Interviewer: The target is a nucleoside 2-deoxyribosyltransferase from Alphaproteobacteria: MTTIYLAGPEVFLPDAMPIMAEKRRLARQFGFEPTGPGSDENQTPVKRTAAEIYARNDDAMRRADICLANITPFRGVSADPGTVYEIGFMIALGKSVFAYTNHPDDYGLRVRSIWYAGQTIDETSGRPRGPDGIAIEHHGMADNLMIDGGIEATGGKVFRAMALPADPARDLTIYFEALQTIASMRG

The starting design is a 67-residue minibinder: MDERTKDLIKLKFEQILEKAEEFKKNADEMSPEARERFVKRLLEFIDSTKLFVELALKEEKEEEAKQ

In silico complex, binder last:
Amino acid sequence: MTTIYLAGPEVFLPDAMPIMAEKRRLARQFGFEPTGPGSDENQTPVKRTAAEIYARNDDAMRRADICLANITPFRGVSADPGTVYEIGFMIALGKSVFAYTNHPDDYGLRVRSIWYAGQTIDETSGRPRGPDGIAIEHHGMADNLMIDGGIEATGGKVFRAMALPADPARDLTIYFEALQTIASMRG
Amino acid sequence: MDERTKDLIKLKFEQILEKAEEFKKNADEMSPEARERFVKRLLEFIDSTKLFVELALKEEKEEEAKQ
Repeated sequence: MTTIYLAGPEVFLPDAMPIMAEKRRLARQFGFEPTGPGSDENQTPVKRTAAEIYARNDDAMRRADICLANITPFRGVSADPGTVYEIGFMIALGKSVFAYTNHPDDYGLRVRSIWYAGQTIDETSGRPRGPDGIAIEHHGMADNLMIDGGIEATGGKVFRAMALPADPARDLTIYFEALQTIASMRG
Repeated sequence: MDERTKDLIKLKFEQILEKAEEFKKNADEMSPEARERFVKRLLEFIDSTKLFVELALKEEKEEEAKQ
């Protein structure tokens, strides 16, 4: 039984429990044993410190065989920082890492449209820059090159939506595609 | 092939068609950079769809062989 670490910001949603439960149900449908943040939410609540939460997730990452991370932009133009940490951690452990995003645009396009929101972009230097002179990444990747590149270096893949769904925080269409593809590749 | 897998394949083909029509309608008004970006993303989506469909068909063939 392949154990899959399900990283992502869903734990912050007001309806985290049913969403996380559905993600786990789908993972099991494809023969994975899910683990990761909030995996014990069906138990009687035990209040935990930040350090205890970290230690439990650290152990879960070390025990898992693979990672599937939700890198849909969260509170900004890029993935949730905790999720990015978990991606990097599992890459360093030599695990295969996969990700999905519900946002169809390249990272650089989100920097232009969200961060700089209608401000003039300086295209004259061969590297686009905001009005503050800060360079805008334009490698055609879903997120920062270190995230996408690190994932690909493990033999993994970033699964990207072609259109923004109505509810990007909760949509599981690309998650389902990712699970089925990963299961078939390992099969 | 289960219904959810069939529905996802249909959705992916519908999205490919929709994006192809968008390019056909708008390409002359796009900058060269916008056209390149659009085509690159669409081709990546087509490659992803190809992989998904190929794996789904392989799974179906393997299940039929077990009967």

Where does it sit?

Designer: Its two helices lie against a target helix bearing T173, F176, E177, Q180 and S184, and reach the nearby K157, R160 and M162. The structures and binding outcomes are all predictions, with no affinity measurements behind them.

Interviewer: What happens to binding when the binder takes S48→D and A56→S?

Designer: S48 hydrogen-bonds to target E177, and A56 grazes target Q180. Predicted binding goes up, making this variant the current lead. D48 forms a salt bridge with target K157, while S56 and binder E59 gain hydrogen bonds to Q180. Either mutation could help by giving a polar target group a partner.

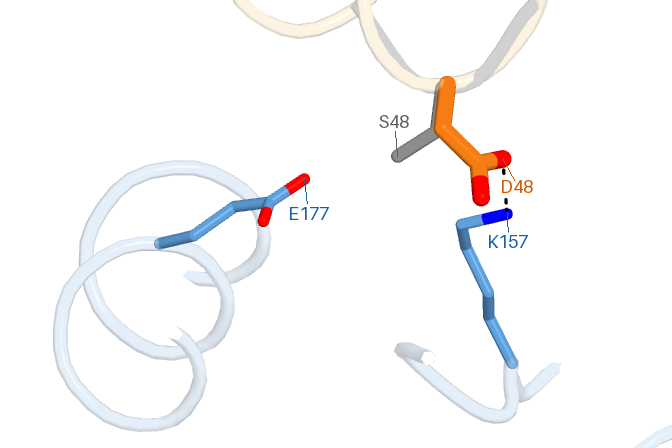
S48→D beside target K157 and E177, with the old side chain gray, the new one orange and target residues blue. These views use one predicted model apiece and draw its polar contacts as dashes; only those that persist from model to model count as bonds in the text.

Interviewer: Would R41→H with E59→R make the binder better?

Designer: R41 hydrogen-bonds to the target backbone at P104 and A161, and E59 to target Q180. Probably not; the prediction is far worse, so both are dropped. No reliable pose emerges. Histidine may be too short to replace arginine, though either mutation could be responsible.

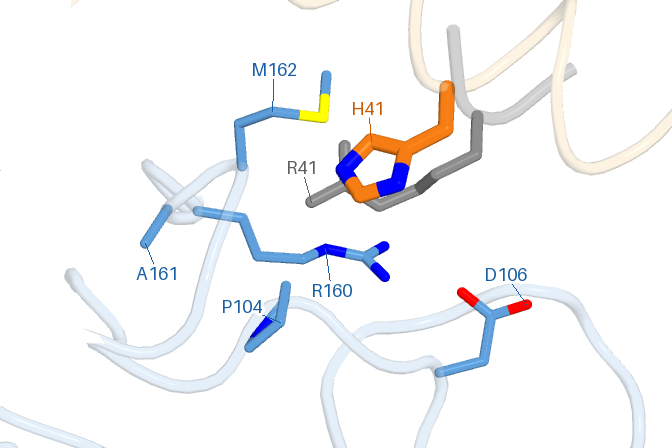
R41→H near target P104, D106, R160, A161 and M162.

Interviewer: What do V39→I and K50→V do to the strength of the complex?

Designer: Neither original residue consistently touches the target. Nothing notable is predicted, and the current lead stays. The replacements make no steady contact either. Binder E59 loses its hydrogen bond to target Q180, suggesting that bond matters little.

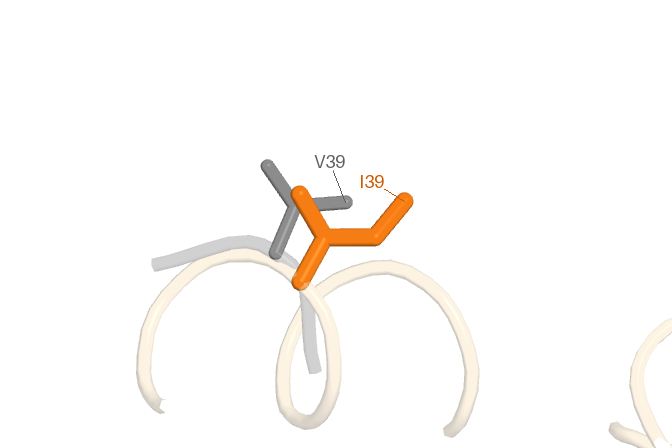
V39→I, with no target residue close enough to draw.

Interviewer: After E33→S, R37→Q and F52→K, does binding go down?

Designer: E33 has no steady contact, R37 rests on target L109, and F52 lies against target E177 and Q180. Yes, predicted binding falls sharply, and the variant is discarded. Its placement is uncertain. Lysine might seem to suit a glutamate neighbor, but it probably cannot replace the ring's broad packing surface. The other mutations may also contribute.

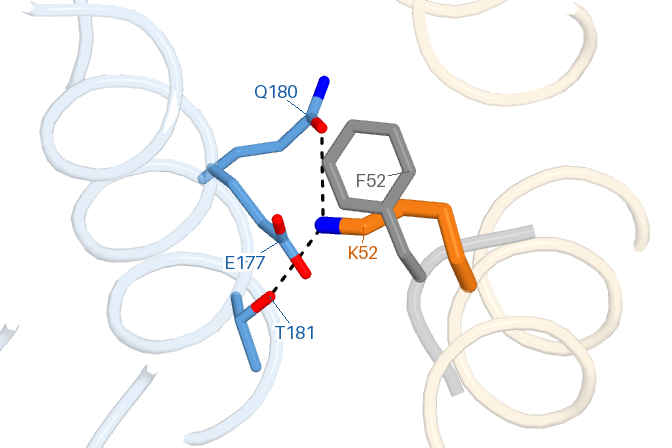
F52→K near target E177, Q180 and T181.

Interviewer: What happens to binding with Q15→N, L55→R and S56→A?

Designer: Q15 touches target M162, L55 meets target T181 and S184, and S56 hydrogen-bonds to target Q180. Binding is expected to drop steeply, so none is kept. There is no dependable pose to inspect. Alanine cannot make serine's side-chain bond, and arginine may crowd the target helix, but the effects cannot be separated.

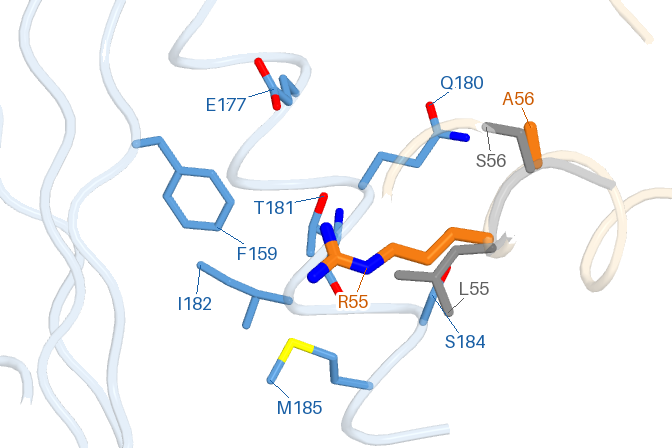
L55→R and S56→A laid onto the earlier design's pose, near target residues including Q180, T181 and S184.

Interviewer: Would R4→Y and L11→H improve the binder?

Designer: R4 lies across target L26 and F176, close to the target's like-charged R25, while L11 brushes target T173. Probably not; it looks far worse in the prediction, and the current lead stands. With no trustworthy pose, contacts cannot explain why.

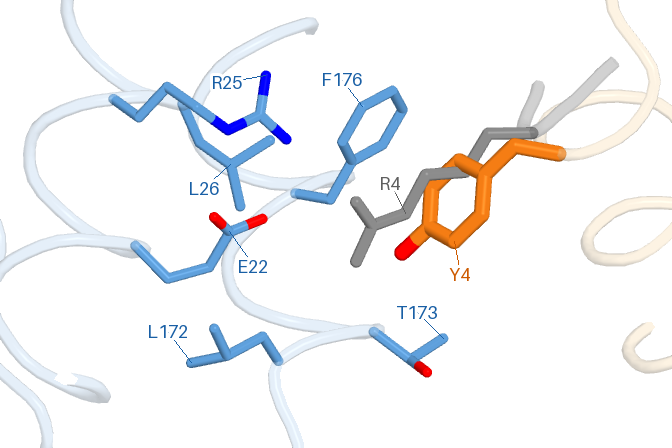
R4→Y near target E22, R25, L26, L172, T173 and F176.

Interviewer: How do T5→A and E59→I affect the strength of the complex?

Designer: Both original residues hydrogen-bond to target Q180. The pair is predicted to strengthen it, and this becomes the current lead. A5 now sits against target F176, and I59 against Q180. Binder D2 gains a hydrogen bond to target Q29, and the backbone of binder F52 gains one to Q180, although some packing on target E177 and T181 is lost. Nonpolar packing here may be worth more than exposed hydrogen bonds, which compete with water.

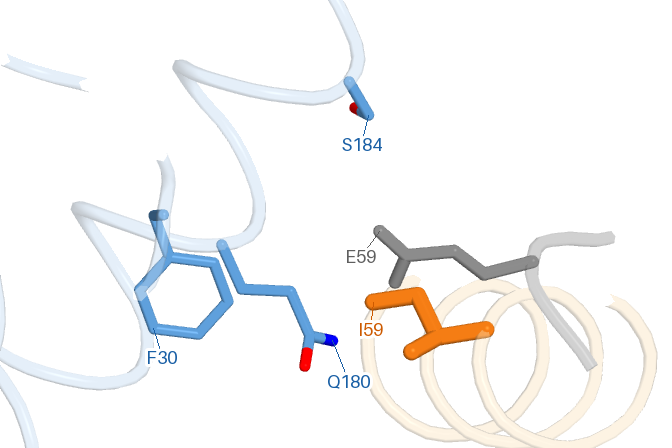
E59→I near target F30, Q180 and S184.

Interviewer: Does binding fall after R4→A and I59→T?

Designer: In the current lead, R4 has a salt bridge to target E22 besides its packing, and I59 covers target Q180. Yes, computed binding falls a long way, so both are dropped. A4 touches only target F176, T59 has no steady contact, and the newly gained hydrogen bonds disappear. Lost reach at either position could loosen the interface.

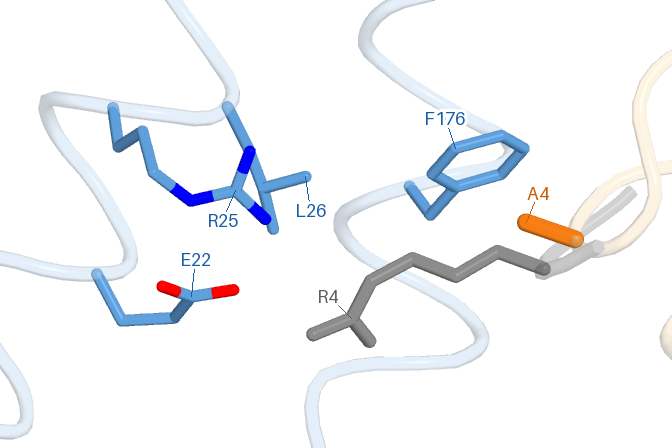
R4→A near target E22, R25, L26 and F176.

Interviewer: What happens to binding in the K24→R, L55→N, K58→R variant?

Designer: Neither lysine has a steady target contact, while L55 rests on target Q180 and S184. Predicted binding rises, and all three join the current lead. R58 hydrogen-bonds to S184, N55 stays against that serine, and R24 has no steady partner. Binder K12 also regains packing on target E177. Polar side chains plausibly suit the surroundings of S184, but no single mutation can take the credit.

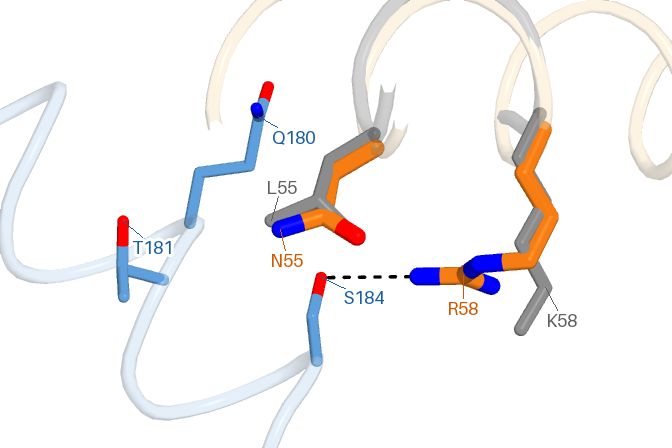
L55→N and K58→R near target Q180, T181 and S184.

Interviewer: Would L11→Y with R37→K make it better?

Designer: L11 grazes target T173. R37 now has a salt bridge to target D106 and a hydrogen bond to the backbone of target G140. Probably not; modelled binding is weaker, and neither is kept. Y11 hydrogen-bonds to the target backbone at M162 and A163, while K37 retains D106 but loses G140. Arginine's branched tip may serve both partners better than lysine can, though tyrosine could carry its own cost.

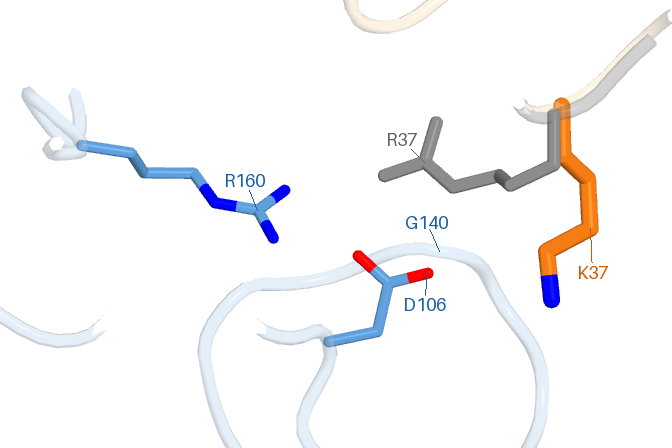
R37→K near target D106, G140 and R160.

Interviewer: What do L8→A and E18→D do to the complex?

Designer: L8 nestles against target T173 and E177, and E18 has no steady contact. They are predicted to weaken it greatly, so the current lead stays. A8 only skims T173. Lost packing is one possibility, and another is that aspartate, a poor helix former, unsettles the binder's first helix.

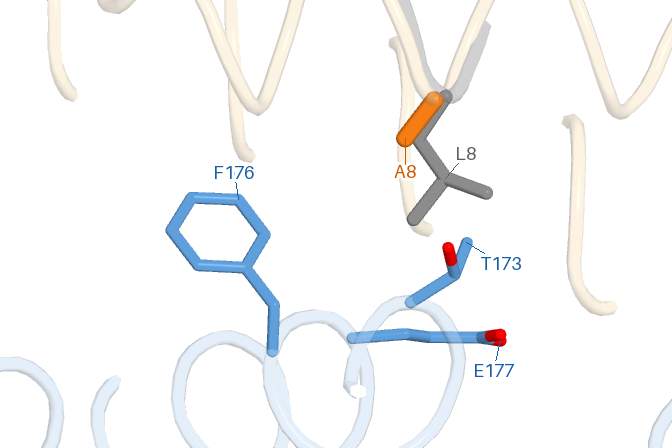
L8→A near target T173, F176 and E177.

Interviewer: With F45→I, S56→Q and I59→H, does binding decline?

Designer: F45 lies on target M162, while S56 and I59 both engage target Q180. Yes, the predicted decline is large, and the variant is set aside. I45 still meets M162, but Q56 hardly reaches Q180 and H59 has no steady contact. Binder R41 also loses its bond to target P104. A looser hold on Q180 may be part of the cause.

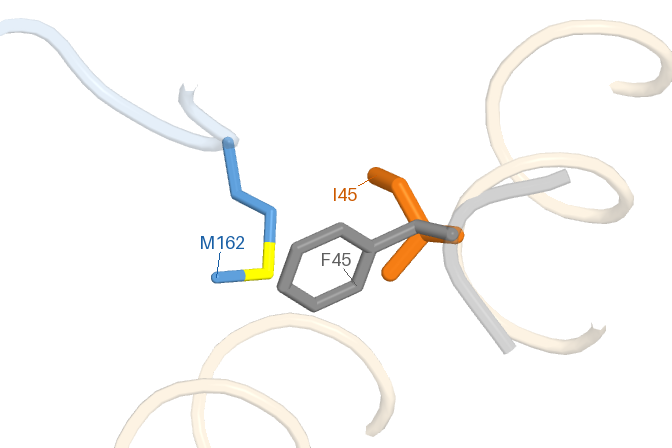
F45→I beside target M162.

Interviewer: What happens to binding when L8→A comes with E3→K?

Designer: E3 has no steady target contact, and L8 again starts against target T173 and E177. Predicted binding stays about level, leaving the current lead in place. A8 loses most of that packing, and K3 gains no steady partner. So the leucine may be dispensable, with E18→D behind the earlier drop, or K3 may compensate in a way the contacts don't show.

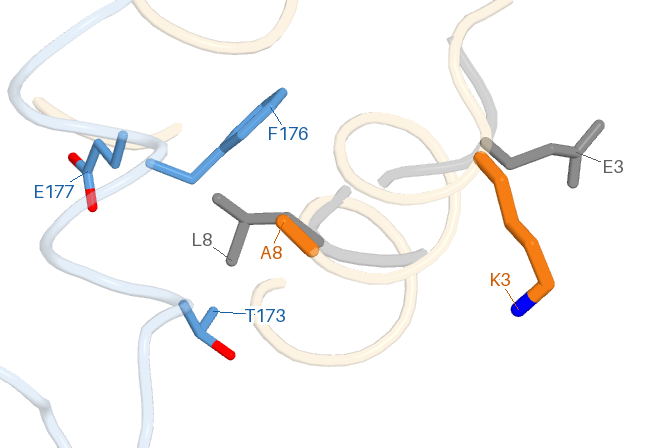
L8→A and E3→K, with target T173, F176 and E177.

Interviewer: Would L8→A, E18→D and V39→I together improve the binder?

Designer: Of these, only L8 steadily touches the target. Probably not; the prediction is worse, and none is carried forward. None of the replacements holds a steady contact. Both variants with D18 fare poorly, which fits a cost to the helix, although that mutation never appears alone. The contacts don't explain why this drop is smaller.

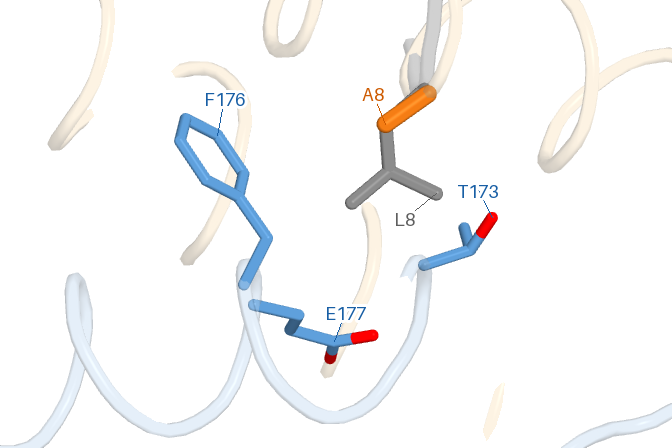
L8→A in this variant, beside target T173, F176 and E177.

Interviewer: What do R37→K and R41→A do to the strength of the complex?

Designer: R37 holds target D106 and G140, and R41 bonds to the target backbone at P104 and A161. The computed complex is much weaker, so both arginines stay. K37 keeps only the salt bridge, and A41 merely brushes target M162. Losing the hydrogen bonds to these loops is the likely reason.

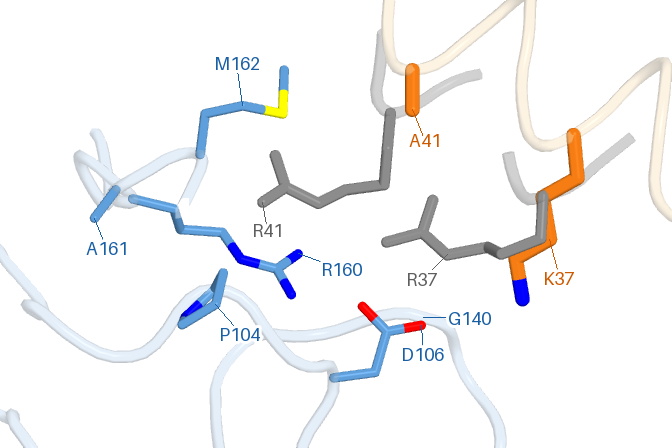
R41→A and R37→K near target P104, D106, G140, R160, A161 and M162.

Interviewer: After R4→W and R41→M, does binding go down?

Designer: R4 pairs with target E22 and lies on target L26 and F176, while R41 makes those backbone bonds. Yes, predicted binding goes down, and neither is kept. W4 spreads over target L26, L172, T173 and F176, and M41 meets target M162. The added nonpolar contact apparently cannot repay the lost salt bridge and hydrogen bonds.

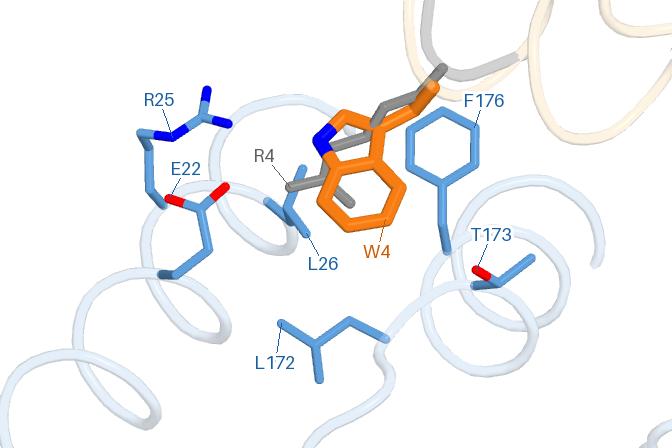
R4→W near target E22, R25, L26, L172, T173 and F176.

Interviewer: Which design comes out best overall?

Designer: The one carrying T5→A, K24→R, S48→D, L55→N, A56→S, K58→R and E59→I. It is predicted to bind far better than the start, with a confidently modelled interface.

Its sequence is: MDERAKDLIKLKFEQILEKAEEFRKNADEMSPEARERFVKRLLEFIDDTKLFVENSLRIEKEEEAKQ

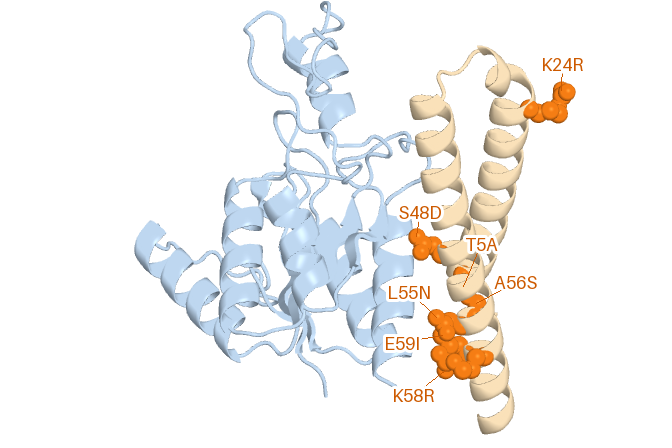
The whole final complex, with the target pale blue, the binder pale orange and side chains that differ from the start as orange spheres.

Interviewer: What does this target want from a binder?

Designer: Along the target helix, the predictions favor nonpolar packing around F176 and Q180, supplied by the binder's small A5, aromatic F52 and branched I59. They also favor matched polar partners: binder S56 for target Q180, N55 and R58 for target S184, K12 for target E177, and D48 for target K157. Binder F45 covers target M162.

They favor arginine at binder positions 4, 37 and 41, where it reaches target E22, D106 and the loop backbones despite nearby positive charges. They discourage replacing those arginines, putting lysine at 52 or aspartate at 18, and trading I59 for a polar residue. Because the mutations come in groups, each preference remains an inference.